Student: The target is a malectin domain-containing protein from an unclassified Pseudanabaena. Where does the 76-residue minibinder sit on it?

Target: MSTADARTCTPLQVVGGSGTQVEKKITPGGTLLTNDNWNTDFAVPSGTNFNRYVAAITPKDNANYSIKFFLKYSNNTVDKYYDQTSALKKGKLLLISGEPRARESPYQINILVGGLEAIGTEYSLTVSGCY

Starting binder: NKEEKKEAEIQKLRKQLRDLAIEGRKLPKEYYAFRDKHGPNSPAFLKMYPVFMAKGRKILEKKKKVMKELDEVEAQ

Structure prediction before any mutation:
């Protein structure tokens, strides 16, 4: 018998956008008047009870990307599963995962992709809930 | 060749955006330091508030222009 189940994953919808896949060019941000575009939120449907969340990042340029990955809970708390600057190569996928708290489901997943050395570069991003 | 020139222009524009990001990150620090020192309702702060906002607008417009130029170069 296979000891590894085929993982069933469902792409999550982008909050404030359409669809499940994000393509962004990293903006400079950092003024009193504007925020950068480095953060993306993904909605977690209620009642799904996923046991793992996976972010898939594909850079479209070689660069050092600042990346952070959070699970957000309705009690205004968050859990951080990734926080580093990673040298990514064009076209090479980076996978980041996190497991939710026991018996609690996050309502959103947040991922930050940015950094000064990555400004003006592009990437594609999906986040999935998996069983 | 054309592809090498295009890539060089892209890297030049990305450097300009990075420099603008570094410059722009100084402004909130200056703004909040000034506000904390004088108080948000002080005559000194109220006089300088529009000056801080004008600086922010200038940096924002430069960022928009360079981002537009980058989009245009990438589109050929």
């Amino acid at each position: 018998m296979s000891t590894a189940d085929a993982r069933t994953c469902t792409p999550l919808q982008v909050v404030g956008g359409s669809g499940t896949q994000v393509e962004k060019k990293i903006t400079p941000g950092g003024t009193l008047l504007t925020n950068d575009n480095w953060n993306t939120d993904f909605a977690v449907p209620s009642g799904t009870n996923f046991n793992r969340y996976v972010a898939a990042i594909t850079p479209k340029d070689n660069a050092n990307y600042s990346i952070k990955f959070f699970l957000k809970y309705s009690n205004n708390t968050v859990d951080k599963y990734y926080d580093q600057t990673s040298a990514l190569k064009k076209g090479k996928l980076l996978l980041i995962s996190g497991e939710p708290r026991a018996r609690e489901s996050p309502y959103q997943i947040n991922i930050l992709v940015g950094g000064l050395e990555a400004i003006g570069t592009e990437y594609s991003l999906t986040v999935s809930g998996c069983y | 060749n054309k592809e090498e020139k295009k890539e060089a222009e892209i890297q030049k524009l990305r450097k300009q955006l990075r420099d603008l990001a570094i410059e722009g990150r100084k402004l909130p620090k200056e703004y909040y330091a000034f506000r904390d020192k004088h108080g948000p309702n002080s005559p000194a702060f109220l006089k300088m508030y529009p000056v801080f906002m004008a600086k922010g607008r200038k940096i924002l417009e430069k960022k928009k222009k360079v981002m537009k130029e980058l989009d245009e170069v990438e589109a050929q």

Tutor: Mostly on loops. Two binder helices meet the target loop running from Thr27 through Leu32 and Leu33, along with a patch from Leu116 to Glu122 and the charged Lys25 and Asp61. Structures and binding effects alike are computed, with nothing measured. Each step is compared with the current lead, initially the starting binder.

Student: Is Pro28Lys, in the binder's first helix, expected to raise or lower affinity?

Tutor: Neither, so it is not kept. The proline rests against target Thr31 and Leu32, while lysine retains only Leu32. Proline's ring seems dispensable here, but the new charge finds no partner.

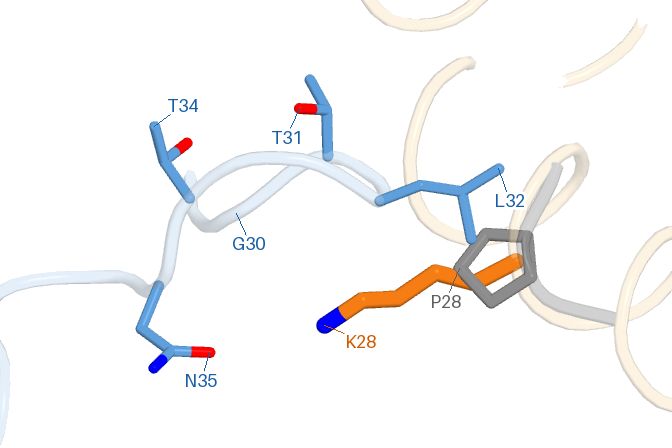
Pro28Lys, with the old side chain in gray, the new one in orange, and target residues including Thr31 and Leu32 in blue. The close-ups each come from a single predicted structure, whose polar contacts are dashed; the discussion ignores those that don't recur across predictions.

Student: Would Leu70Ile, in the second helix, hurt how the binder sticks?

Tutor: Yes, it is predicted to hurt badly. Leucine lies against target Gly120, and with isoleucine the binder cannot be placed reliably. Isoleucine branches closer to the backbone, which may spoil a close fit against glycine.

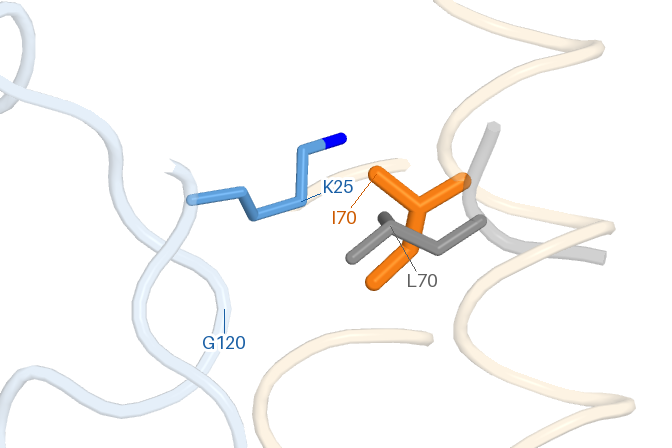
Leu70Ile beside target Lys25 and Gly120.

Student: Is Asp71Met worth pursuing for binding?

Tutor: No, predicted binding is about the same, and aspartate stays. This second-helix residue forms a salt bridge with target Lys25, whereas methionine leans against that lysine. Nonpolar contact may make up for the lost charge pairing.

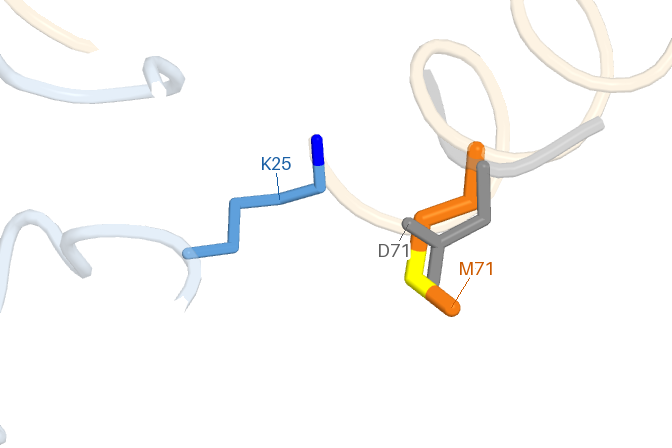
Asp71Met next to target Lys25.

Student: Is the interaction likely to be reinforced by Leu17Tyr + Met67Phe?

Tutor: No, it is likely to be severely undermined. Leu17 on the first helix touches target Ile119, and Met67 on the second touches target Lys25. The variant has no dependable bound structure. Two rigid rings may crowd the interface, though neither can be blamed alone.

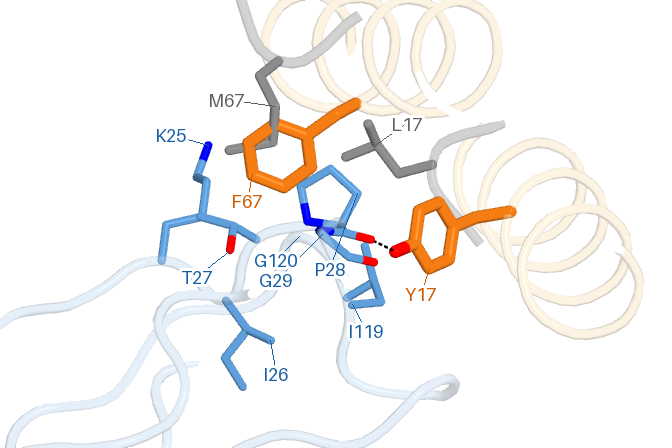
Leu17Tyr + Met67Phe among target Lys25, Pro28 and Ile119.

Student: Could Asp71Tyr cost the binder some of its grip?

Tutor: No, the modelled grip stays much as before, and the current lead stands. Tyrosine, like methionine, trades the salt bridge for packing against target Lys25, suggesting room for quite different side chains.

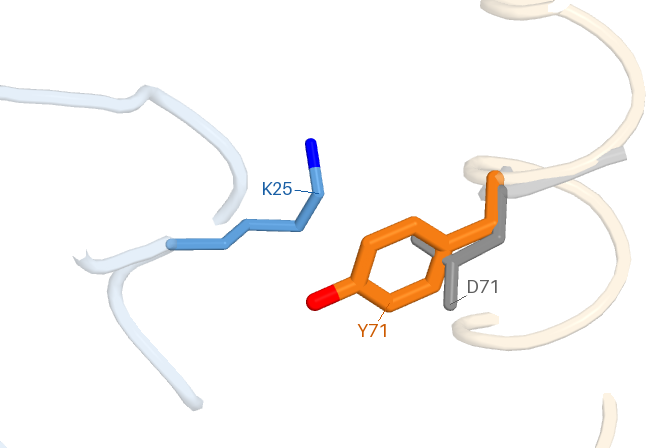
Asp71Tyr alongside target Lys25.

Student: If the binder carried Arg57Glu, would binding get stronger?

Tutor: No, it is expected to stay about level, so arginine remains. Both side chains contact target Leu33 from the second helix. Leucine probably meets their carbon stems, which would explain why reversing the charge matters so little.

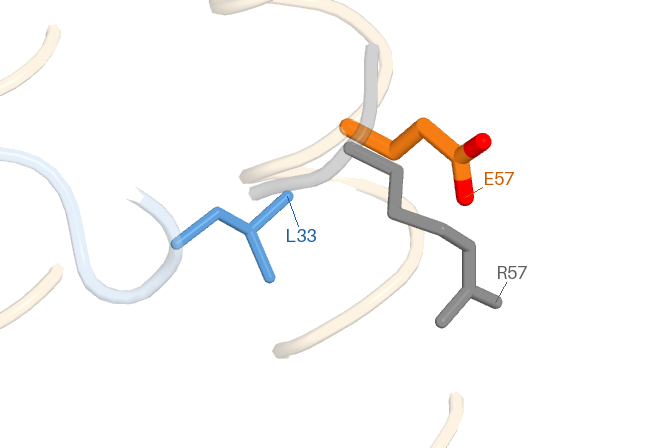
Arg57Glu near target Leu33.

Student: Should we expect Met67Leu to enhance or reduce affinity?

Tutor: A reduction is expected. Methionine lies along target Lys25, but with leucine the binder's placement becomes uncertain. Both are hydrophobic, so methionine's flexible, unbranched shape may be what suits this spot.

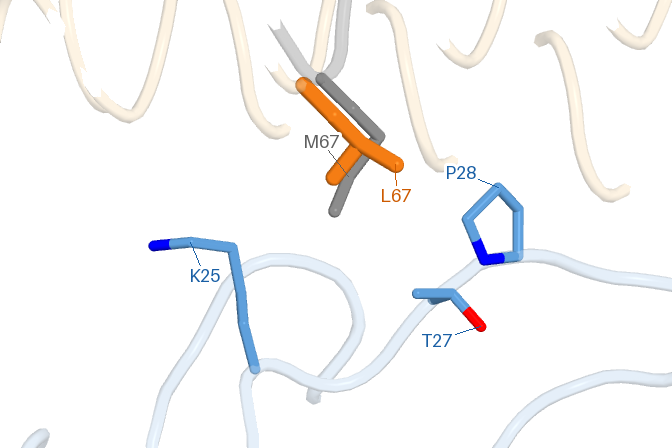
Met67Leu with target Lys25, Thr27 and Pro28.

Student: Would Leu27Asn + Pro28Thr hurt binding?

Tutor: No, the pair is predicted to help, and the variant becomes the current lead. In the first helix, Asn27 gives up most of leucine's contact with target Leu32. Thr28 loses proline's contact with target Thr31, keeps Leu32, and adds a hydrogen bond to the target's Gly30 backbone. That bond, which lysine does not make, is a plausible cause, but the two mutations are not separated.

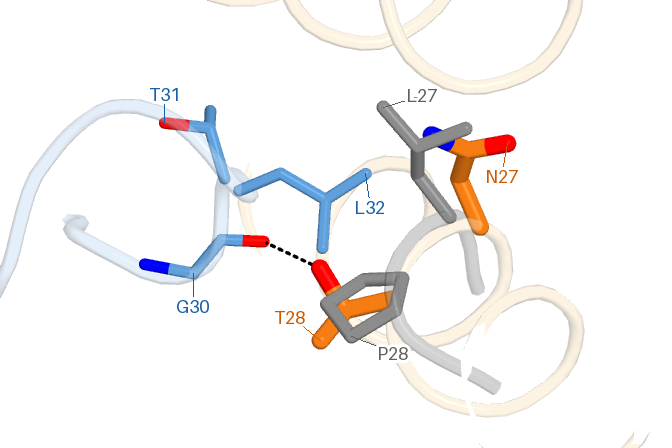
Leu27Asn + Pro28Thr beside target Gly30, Thr31 and Leu32.

Student: Is the Arg14Asn + Phe52Gly variant worth pursuing?

Tutor: No, it is predicted to bind far worse. Arg14, on the first helix, forms a salt bridge with target Asp61, hydrogen-bonds to the Gly120 backbone, and rests on Gly120 and Thr121. Phe52, on the second, only grazes target Leu32. No convincing complex emerges for the variant. Asparagine lacks arginine's reach and charge, and glycine can destabilize a helix, so either could be responsible.

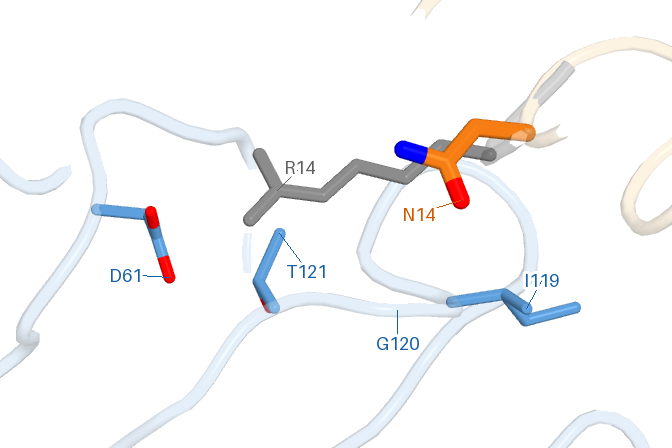
Arg14Asn with target Asp61, Gly120 and Thr121.

Student: Is Leu17Met + Met53Phe likely to reinforce the interaction?

Tutor: No, the prediction is that it undermines it. Met17 preserves leucine's contact with target Ile119, and Phe53, on the second helix, reaches target Leu33 as well as Leu32. Elsewhere, however, binder Arg14 loses its hydrogen bond to target Gly120. Extra local packing may come at the price of a shifted fit, though which mutation matters is unclear.

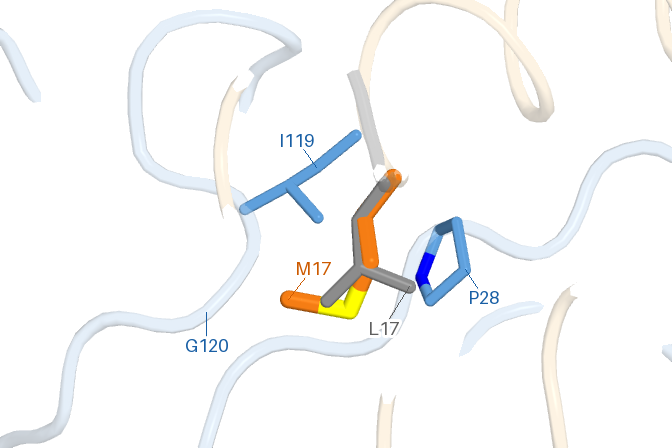
Leu17Met near target Pro28, Ile119 and Gly120.

Student: Could Met53Gln cost some grip?

Tutor: Yes, the computed grip loosens. Methionine sits against target Leu32, whereas glutamine only skims Leu32 and Leu33. The two are similar in length, but a polar amide is probably a poorer companion for leucines.

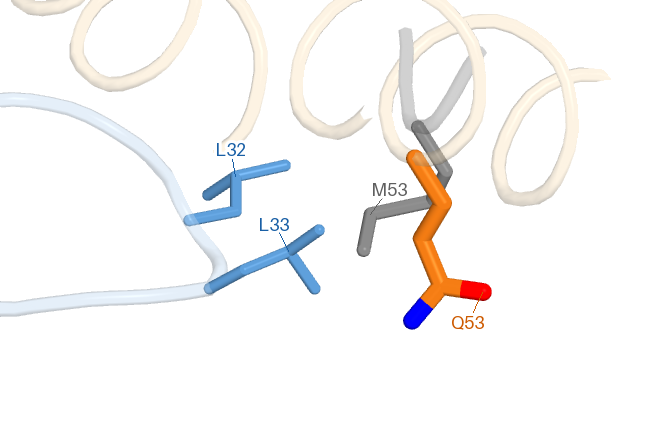
Met53Gln beside target Leu32 and Leu33.

Student: With Arg25Glu + Leu70Arg, would binding get stronger?

Tutor: No, it is predicted to weaken sharply. In the current lead, first-helix Arg25 hydrogen-bonds to the target backbone at Pro28 and, through its own backbone, at Gly30. It also lies against target Gly30 and Trp38 and forms a salt bridge with Asp36. The variant settles into no trustworthy position. Glutamate could repel target Asp36, and arginine may fit poorly where Leu70 meets target Gly120, but their shares are unknown.

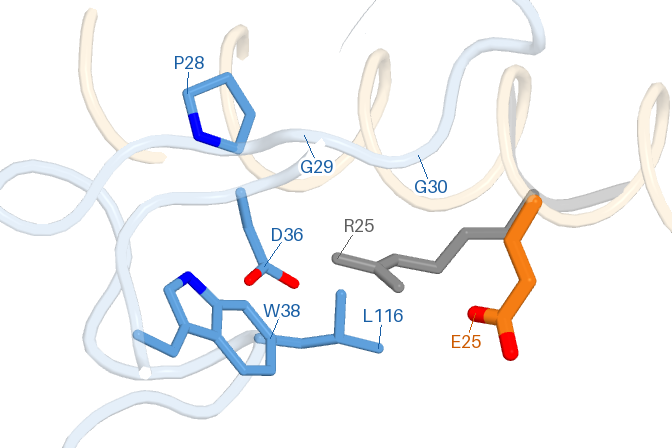
Arg25Glu, overlaid on the earlier design's pose, with target Pro28, Gly30, Asp36 and Trp38.

Student: Is Tyr31Glu expected to enhance affinity or reduce it?

Tutor: It is expected to reduce it greatly. This first-helix tyrosine covers target Leu32, and with glutamate the binding arrangement is left unresolved. Replacing a broad ring with a charge probably deprives that leucine of a nonpolar surface.

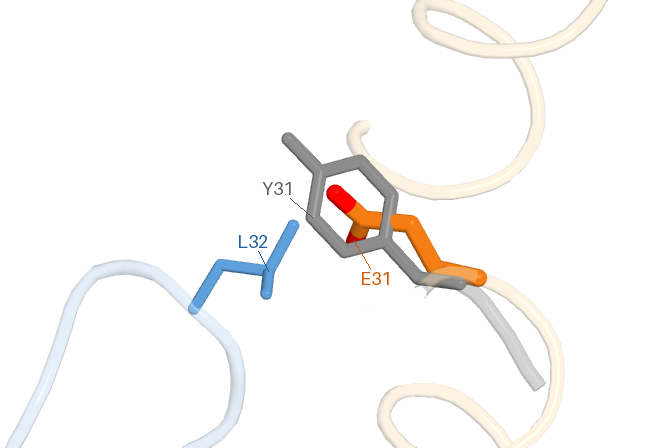
Tyr31Glu next to target Leu32.

Student: Would Gly56Ser hurt how the binder sticks?

Tutor: No, it is predicted to help, and it joins the current lead. The second-helix glycine scarcely reaches target Thr31 and Leu33. Serine nestles against Leu33 and hydrogen-bonds to the target's Leu32 backbone. Its small side chain seems to fill a gap while giving the loop a polar partner.

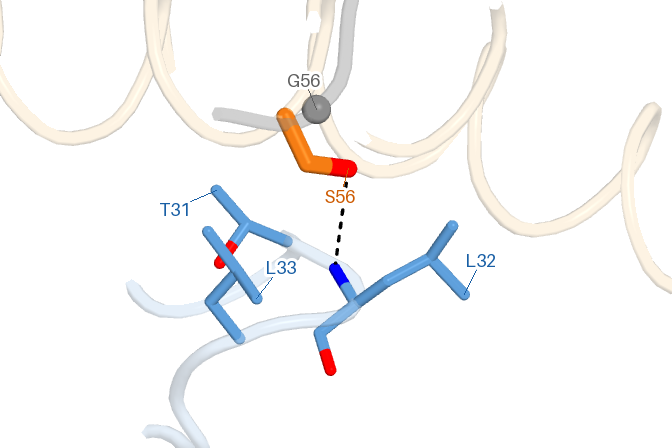
Gly56Ser with target Thr31, Leu32 and Leu33.

Student: Is Arg18Phe worth pursuing for binding?

Tutor: No, its modelled binding is far worse. Either residue contacts target Leu116 from the first helix, but the neighbors suffer. Binder Ile22 loses target Leu116, and binder Arg25 loses its hydrogen bond to target Pro28 and its packing against Gly30. The stiff ring may push this stretch of helix out of place.

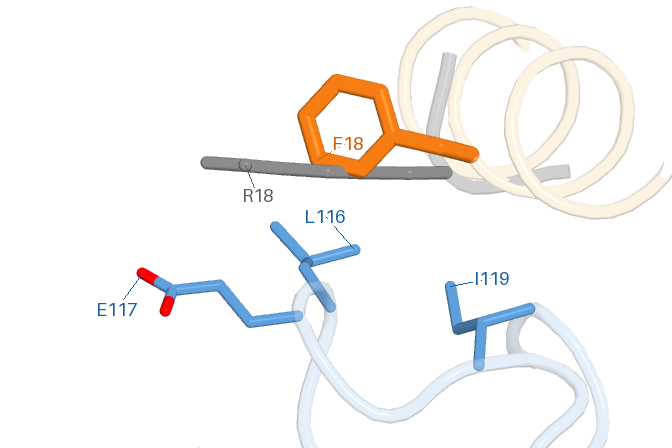
Arg18Phe near target Leu116, Glu117 and Ile119.

Student: Is the interaction likely to be reinforced by Lys63Gln?

Tutor: Yes, strongly so in the prediction, and the mutation enters the current lead. On the second helix, glutamine keeps lysine's contact with target Pro28 and its hydrogen bond to the Gly29 backbone, while letting go of Thr31. Binder Met53 now also reaches target Leu33, and binder Met67 reaches target Pro28. A shorter, neutral hydrogen-bond donor may let the helix seat more snugly.

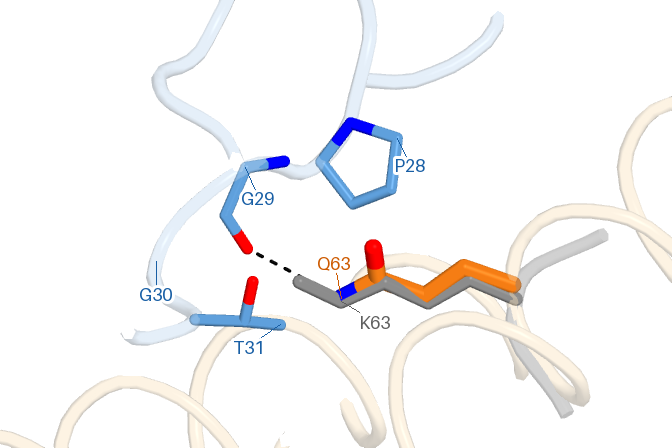
Lys63Gln beside target Pro28, Gly29 and Thr31.

Student: Could Asp71Tyr cost this version of the binder any grip?

Tutor: No, the predicted grip again holds about steady, and aspartate is retained. Packing against target Lys25 replaces the salt bridge as before, so this tolerance survives the changes elsewhere.

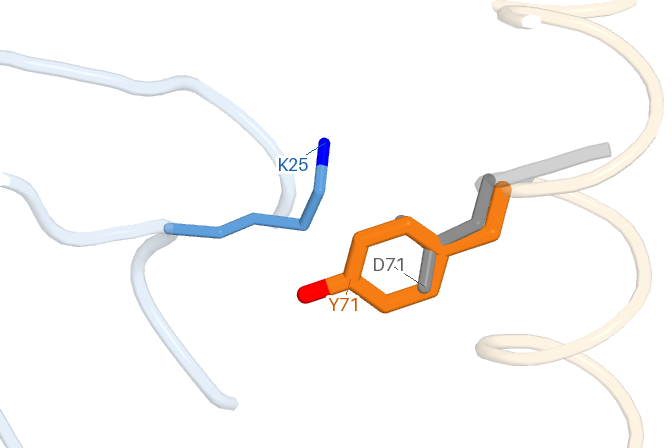
Asp71Tyr with target Lys25.

Student: If the binder carried Leu17Phe + Gln63Arg, would it bind more strongly?

Tutor: No, it is expected to bind much more weakly. Leu17 meets target Ile119 and Gln63 engages target Pro28 and Gly29, but the variant yields no credible arrangement to compare. Both replacements are bulkier, and arginine restores a positive charge, so either might disturb the fit.

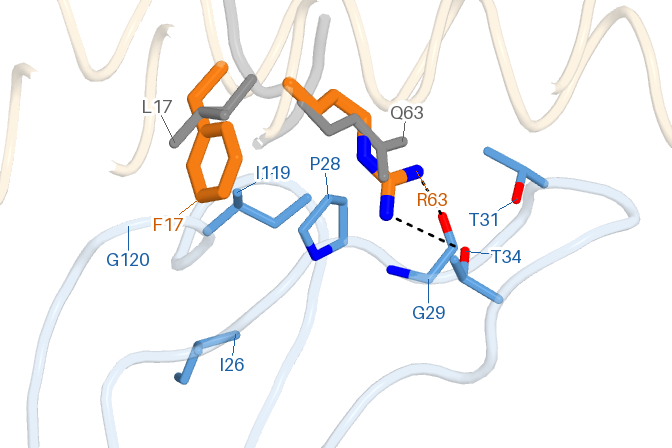
Leu17Phe + Gln63Arg among target Pro28, Gly29 and Ile119.

Student: Which design comes out best overall?

Tutor: The one carrying Leu27Asn + Pro28Thr + Gly56Ser + Lys63Gln. It is predicted to bind far better than the starting binder, and its interface is modelled with confidence.

Final binder: NKEEKKEAEIQKLRKQLRDLAIEGRKNTKEYYAFRDKHGPNSPAFLKMYPVFMAKSRKILEKQKKVMKELDEVEAQ

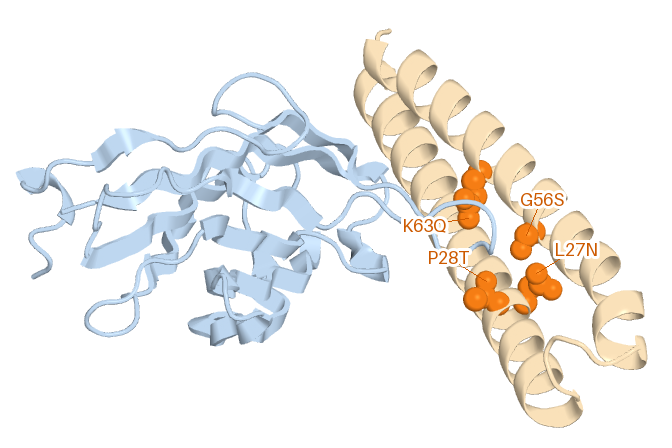
The final complex, with the target in pale blue, the binder in pale orange, and side chains that differ from the start as orange spheres.

Student: What does this target want from a binder?

Tutor: The predictions favor neutral polar side chains that hydrogen-bond to its loop backbone: binder Thr28 (introduced together with Asn27), Ser56 and Gln63. Around target Leu32 and Leu33 they favor nonpolar surfaces, as binder Tyr31 and Met53 provide. Shape appears to matter at binder Met67 and Leu70, where even conservative swaps fare poorly. They also favor keeping binder Arg18 and, on evidence from paired mutations only, Leu17 and the salt-bridging Arg14 and Arg25.

Binder positions 57 and 71 tolerate the replacements tried. The changes to avoid are an acid at 31, a polar amide at 53, a phenyl ring at 18 and, less certainly, aromatic bulk at 17 or 67.